The target is Cpp29 from Helicobacter: MFGTRFELDEEKILREDIYDLDEMYAKIEELATKRAGLTKVSKNHYEFRGEKNAQAHLGILVFNCLKHCDWFAKNVKSWDWLGDSNNPNYVGDLIALFQKDKDNEIWQNRQ

The starting binder is a nanobody, numbered sequentially along its chain: QVQLVESGGGLVQTGGSLRLSCAASGRVSSIVALGWFRQAPGKEREFVSSIYRILPFTFYANSVKGRFTISRDNAKNTVYLQMNSLKAEDTAVYYCAAMLEATDEYYDPSVYAYWGQGTQVTVSS

This is the structural model for those sequences.
């Protein structure tokens, strides 16, 4: 079961009142499902899973969609990929990966 | 404005090993993934393997799974293809290619924007 999950800083989003929280969740769902081809975990808008070709679909979500989204980078508290060929319970930190990439200005300056 | 330079090709006997390198330069931050393709005489260019620049995900053609390993060294902007248990059918020109937008069609040469000059691999009995 390969996938991704995230946690938004809802208190910050509501306090700053720049973005509508429900619209932000709706946009992430659209990107993860319709654009990237992942499947929403039932009753949960924080977690998306793939089956066949899940790693390529996660690449679409990550690189084409969310990597470029300033509104996501500034408001996400955690963002992980889930699963590894040797450990189906593996959890990898996507924020840390992008912060190690010195050329990724949005994620370097997310605060 | 990405340049790719392959190296490491040569002549090797069946069962042998070679390691190919692909050095990327220019706007390397625009690269989502680097891939290896190969083309034998009279055949179409076919996918061999690819790796994301940032994510630790790799992809392989079925014909090379278990024999070839792709890896990267991001400090050098270089990817490697370790080719083991080589067969006559692996004889081809091997090309490095750069993908700028992720896709689930990663095996399709048309989704790669930049290409290297190629390096010849010849497997003889």
């Amino acid at each position: 079961m390969f996938g991704t999950r995230f946690e938004l800083d809802e208190e910050k989003i509501l306090r700053e009142d720049i973005y509508d929280l429900d619209e932000m969740y709706a946009k992430i769902e659209e990107l993860a499902t319709k654009r990237a081809g992942l499947t929403k975990v039932s009753k949960n808008h924080y977690e998306f899973r793939g089956e066949k070709n899940a790693q390529a679909h996660l690449g679409i979500l990550v690189f084409n969609c969310l990597k470029h989204c300033d509104w996501f980078a500034k408001n996400v508290k955690s963002w992980d990929w889930l699963g590894d060929s040797n450990n189906p319970n593996y959890v990898g930190d996507l924020i840390a990966l992008f912060q190690k990439d010195k050329d990724n200005e949005i994620w370097q300056n997310r605060q | 404005q990405v340049q790719l330079v392959e190296s490491g090709g040569g002549l090797v006997q069946t069962g042998g090993s070679l390691r190919l390198s692909c050095a990327a330069s220019g706007r390397v931050s625009s690269i989502v993934a680097l891939g290896w393709f190969r083309q034998a005489p009279g055949k179409e260019r076919e996918f061999v393997s690819s790796i994301y620049r940032i994510l630790p995900f790799t992809f392989y053609a079925n014909s090379v799974k278990g024999r070839f390993t792709i890896s990267r060294d991001n400090a050098k902007n270089t990817v490697y293809l370790q080719m083991n248990s080589l067969k006559a059918e692996d004889t081809a020109v091997y090309y490095c290619a750069a993908m700028l937008e992720a896709t689930d069609e990663y095996y399709d040469p048309s989704v790669y924007a930049y290409w290297g000059q190629g390096t010849q691999v010849t497997v003889s009995s």

All structures and binding effects described here are computed predictions, and none has been measured.

Would M99→A + E101→R, both in the binder's CDR3, help or hurt the interaction with the target?

Prediction: Help, and this variant becomes the current lead. Position 99 makes no steady target contact as either residue. E101 only grazes the target's N64, whereas R101 packs against it, despite lying near the positive target residue R35. Binder D104 loses its hydrogen bond to target H57. The closer packing may contribute, but neither mutation can take the credit alone.

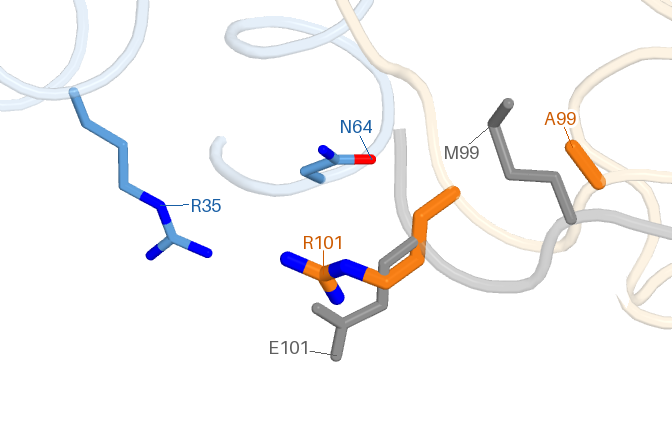
M99→A + E101→R near target R35 and N64, with old side chains in gray, new ones in orange and target residues in blue. The close-ups each come from a single predicted structure, whose polar contacts are dashed; the description keeps to bonds found in a majority of the models.

S29→R + A102→S: good idea or bad idea for binding?

Prediction: Bad idea; binding drops sharply. In CDR1, R29 rests against target D101 and D103 but loses serine's hydrogen bond to D103. In CDR3, S102 keeps alanine's contacts with target G59, I60 and N64 and adds a hydrogen bond to the backbone of A56, while binder Y106 loses its packing on A56. Either mutation could be responsible.

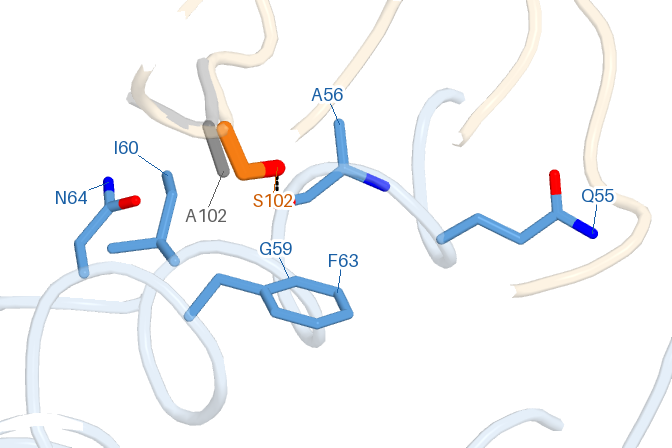
A102→S beside target A56, G59, I60 and N64.

Is there reason to worry that T103→L might wreck binding?

Prediction: Yes, binding becomes much worse. Threonine and leucine at this CDR3 position both only brush target A56 and I60, so the larger hydrophobic side chain adds no real packing. Binder D104 even regains its hydrogen bond to target H57. The contacts do not explain the loss.

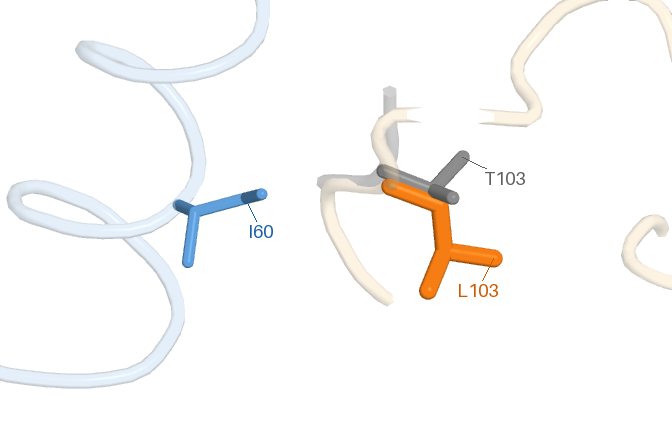
T103→L near target I60.

Should R101→K be avoided?

Prediction: No, it boosts binding, and the variant becomes the current lead. Lysine, like arginine, packs on target N64 and sits near R35. Its smaller charged group may be easier to accommodate there, but the unchanged contacts offer no clear explanation.

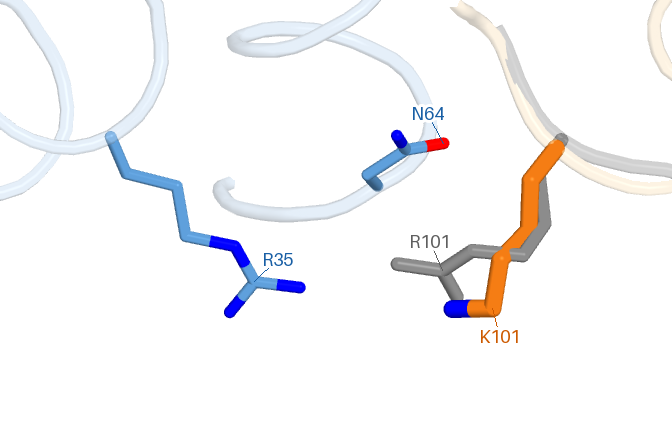
R101→K with target R35 and N64.

If V32→W + K101→Q were the only differences from the current lead, would binding remain the same?

Prediction: No, it would fall steeply, with no reliable bound arrangement emerging. In the current lead, V32 of CDR1 packs on target F63 and K101 on N64. Tryptophan may be too bulky for valine's place against this helix, but the simultaneous loss of lysine leaves the cause open.

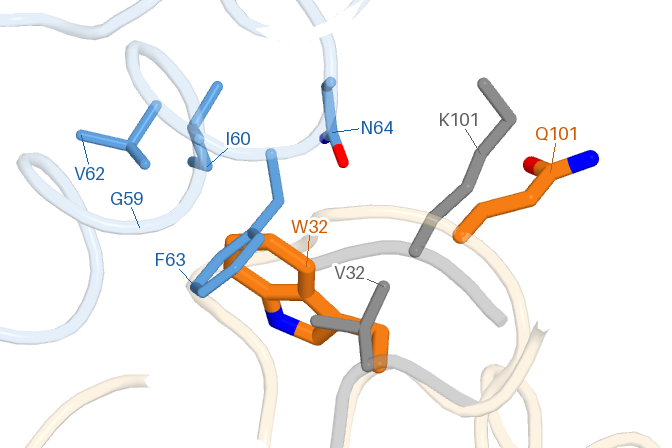
V32→W + K101→Q laid onto the current lead's pose, near target F63 and N64.

Is Y52→H likely to strengthen binding?

Prediction: No, it probably weakens it greatly, and the binder can no longer be placed with confidence. Y52 in CDR2 packs on target G59 and F63 and hydrogen-bonds to the backbone of Q55. Histidine is shorter and more polar, so it probably cannot both cover that surface and reach the backbone.

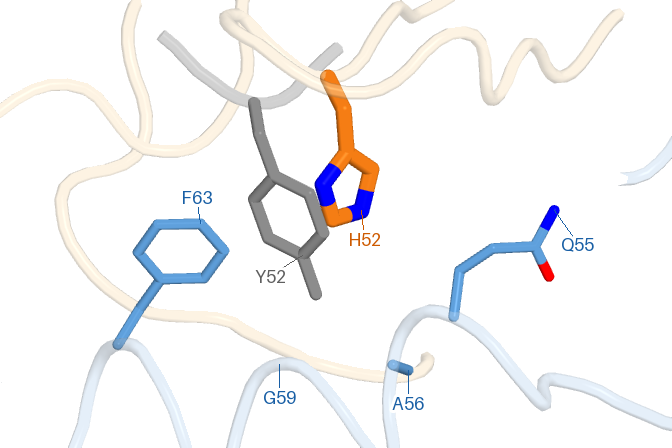
Y52→H with target Q55, G59 and F63.

Would D104→S help or hurt the interaction?

Prediction: Hurt. D104 in CDR3 packs on target H57. Serine gives this up and makes a backbone hydrogen bond to target N53 instead. Binder Y52 also loses its bond to the target's Q55 backbone, and binder F57 its contact with target F2. Aspartate's size and charge may suit the neighboring histidine better.

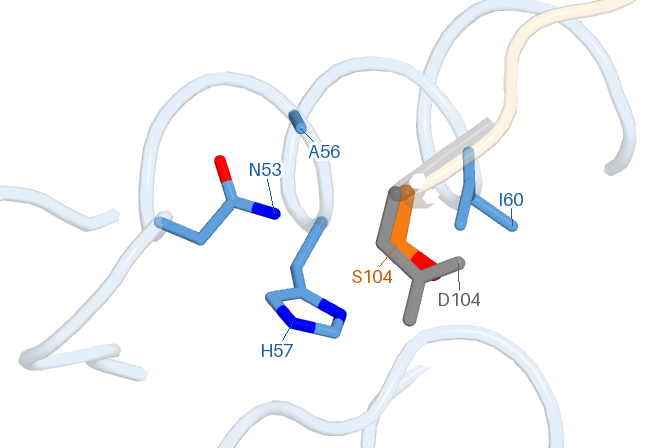
D104→S near target N53 and H57.

Is Y106→M a good or a bad idea for binding?

Prediction: A bad one, with a large drop. The CDR3 tyrosine lies against target A56, while methionine finds no lasting contact. Binder I54 also loses target F98, although L55 gains target L94 and K101 no longer sits close to R35. A flat, rigid ring probably covers the small alanine better than a flexible chain does.

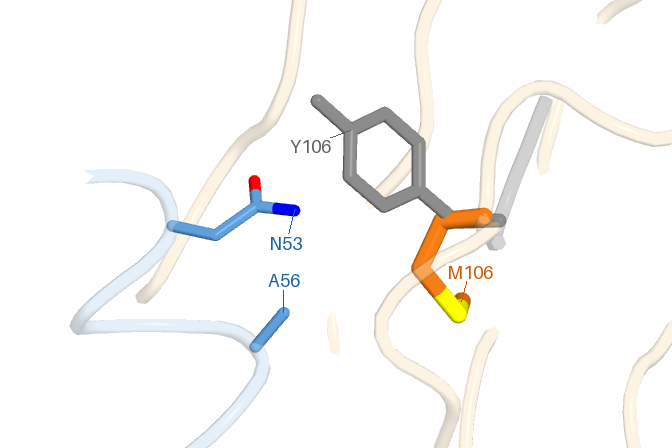
Y106→M near target N53 and A56.

Should we worry that T103→Q might spoil binding?

Prediction: Yes, binding worsens. Glutamine, like threonine, makes only glancing contact with target A56 and I60. Binder D104 gains hydrogen bonds to target N53 and H57, but Y106 loses its packing on A56. Since both leucine and glutamine do worse, the short, branched threonine may matter for the shape of CDR3.

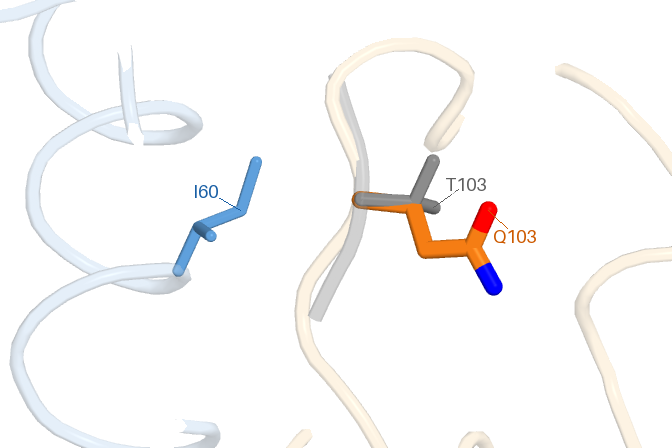
T103→Q near target I60.

Should V32→R be avoided?

Prediction: Yes, binding drops greatly and no dependable pose remains. A small hydrophobic residue against target F63 is replaced by a long, charged one. Together with the earlier tryptophan variant, this suggests limited room at position 32, though only arginine is tested alone.

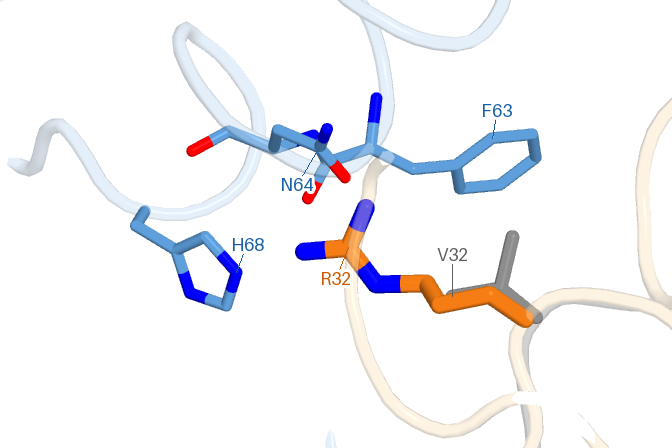
V32→R laid onto the current lead's pose, near target F63, N64 and H68.

With only R53→Y + L55→Y separating a variant from the current lead, would binding stay the same?

Prediction: No, it would decrease sharply, leaving the binder's position uncertain. In the current lead's CDR2, R53 forms a salt bridge with target D101, and L55 packs among target F63, W81 and L97. Tyrosine cannot make that salt bridge and may crowd leucine's hydrophobic site. The two effects cannot be separated here.

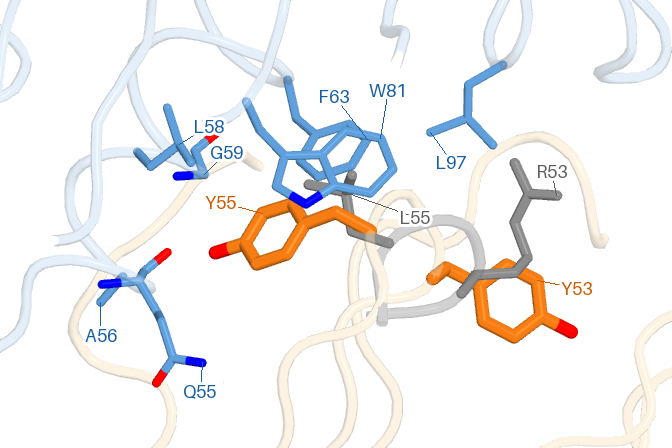
R53→Y + L55→Y laid onto the current lead's pose, near target F63, W81 and L97.

Is K101→E likely to strengthen binding?

Prediction: No, it probably weakens it. Restoring the starting glutamate removes the like-charge pairing with target R35, but packing on N64 dwindles to a light touch. CDR2 contacts shift too, with binder L55 gaining target V62 and L94 and I54 losing F98. Reaching N64, as lysine and arginine both do, seems to matter more than avoiding the nearby positive charge.

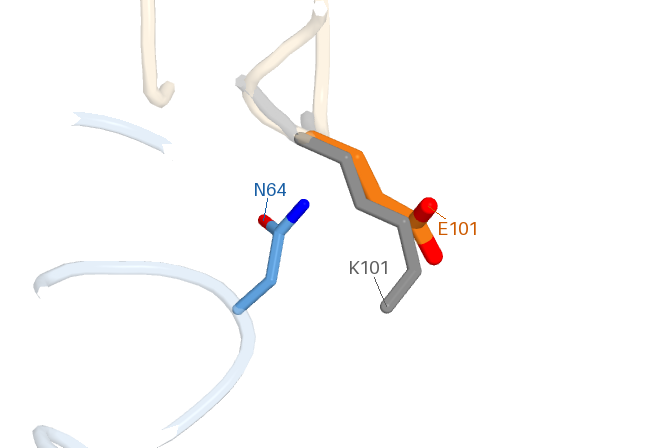
K101→E beside target N64.

Would L55→A help or hurt the interaction?

Prediction: Hurt, and badly. Leucine nestles against target F63, W81 and L97, whereas alanine scarcely reaches F63 and L97 and loses W81. Its neighbors change as well: binder P56 loses target W81, and F57 trades target F2 and L58 for Y90. Leucine appears to anchor CDR2 by filling this hydrophobic site.

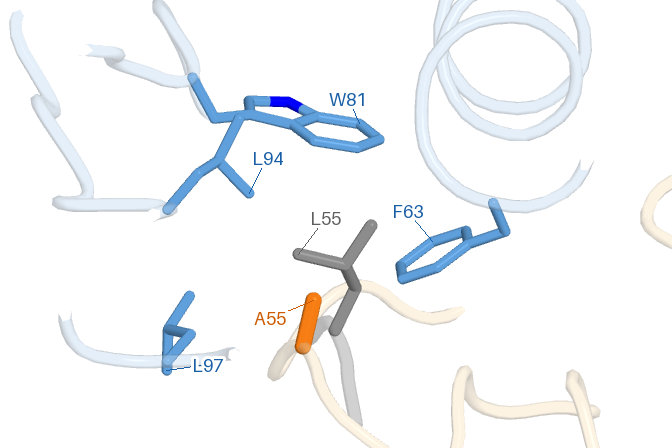
L55→A among target F63, W81, L94 and L97.

D104→A: good idea or bad idea?

Prediction: Bad idea; binding falls. Like serine, alanine loses the packing on target H57 and forms a backbone hydrogen bond to N53. Binder Y52 moves its hydrogen bond from the backbone of target Q55 to that of A56, amid other CDR2 shifts. Two small replacements with the same result suggest that aspartate's contact with H57 is worth keeping.

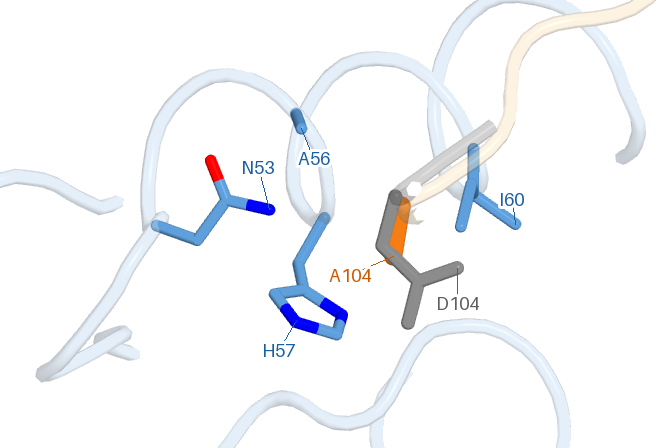
D104→A near target N53 and H57.

Is there cause for concern that S29→D might wreck binding?

Prediction: Some, since binding weakens. Serine hydrogen-bonds to target D103, which lies in a loop. Aspartate touches D103 but loses the bond and brings negative charges together, a likely penalty that binder L55's new contact with target L94 does not offset. The arginine tried earlier also lacks this bond.

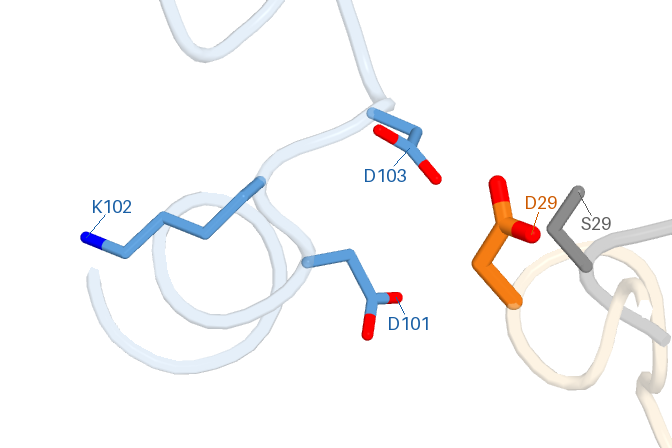
S29→D beside target D101, K102 and D103.

Should R53→N be avoided?

Prediction: Yes, binding declines. The short, neutral asparagine loses the salt bridge to target D101 and merely skims F63. Binder S29 also loses its hydrogen bond to target D103, and other contacts rearrange. The salt bridge seems to outweigh any repulsion between arginine and the target's nearby K67.

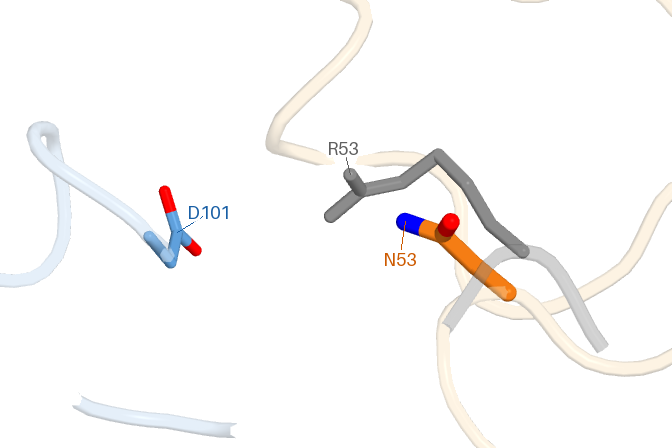
R53→N near target D101.

If F57→V were the only difference from the current lead, would binding remain the same?

Prediction: No, it would increase, and this variant becomes the current lead. In CDR2, phenylalanine packs on target F2, Q55, L58 and W81, while valine keeps only Q55 and W81. Around it, binder Y52 trades target G59 for W81, P56 trades W81 for Y90, and L55 also reaches Y90. The smaller side chain may let the whole loop settle more favorably.

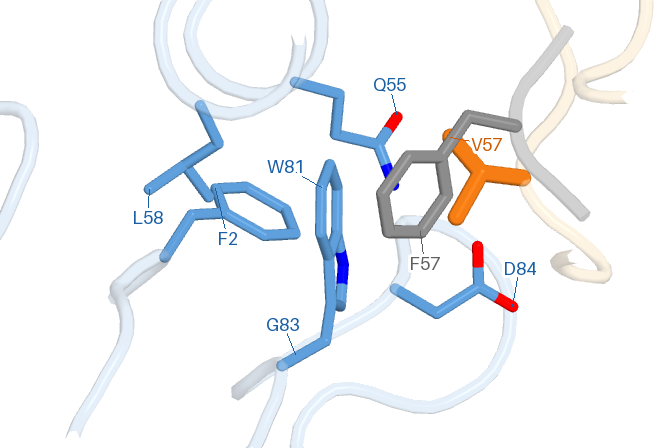
F57→V with target F2, Q55, L58 and W81.

The best design overall carries F57→V + M99→A + E101→K. It has a confidently modelled interface and is predicted to bind far better than the starting nanobody: QVQLVESGGGLVQTGGSLRLSCAASGRVSSIVALGWFRQAPGKEREFVSSIYRILPVTFYANSVKGRFTISRDNAKNTVYLQMNSLKAEDTAVYYCAAALKATDEYYDPSVYAYWGQGTQVTVSS

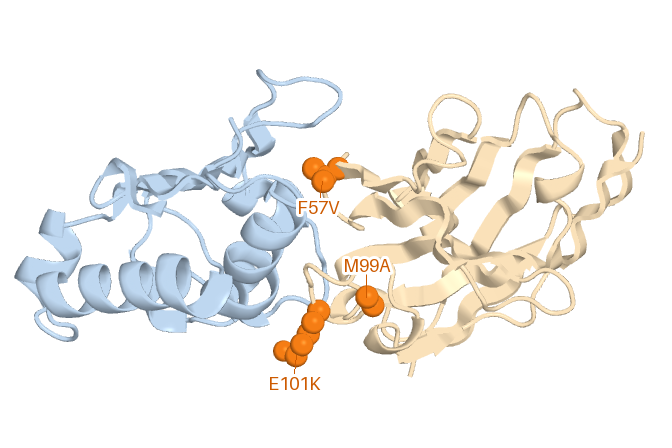
The final complex, with the target in pale blue, the binder in pale orange and the side chains that differ from the start as orange spheres.

The predictions favor a binder that fits closely onto the target's hydrophobic surface around F63, W81, Y90, L94, L97 and F98. Binder V32, Y52, I54, L55 and P56 cover this surface. Tyrosine is preferred at 52, where it also bonds to the target's Q55 backbone, and leucine at 55. Position 57 does better with a compact valine than with phenylalanine.

Along the target helix from Q55 to N64, the favored design keeps the aromatic F59 and Y106 against A56, the small A102 against G59 and I60, D104 against H57, and K101 against N64. Binder T103 is preferred despite its slight contact. The target's acidic D101 and D103 are best met by binder R53, for a salt bridge, and S29, for a hydrogen bond.

The predictions argue against acidic residues at binder positions 29 and 101, arginine at 32, longer side chains at 103, and the replacements tried at 52, 53, 55, 104 and 106. They also caution against judging a mutation by one contact, since a variant can gain a hydrogen bond and do worse, or lose packing at the mutated site and do better.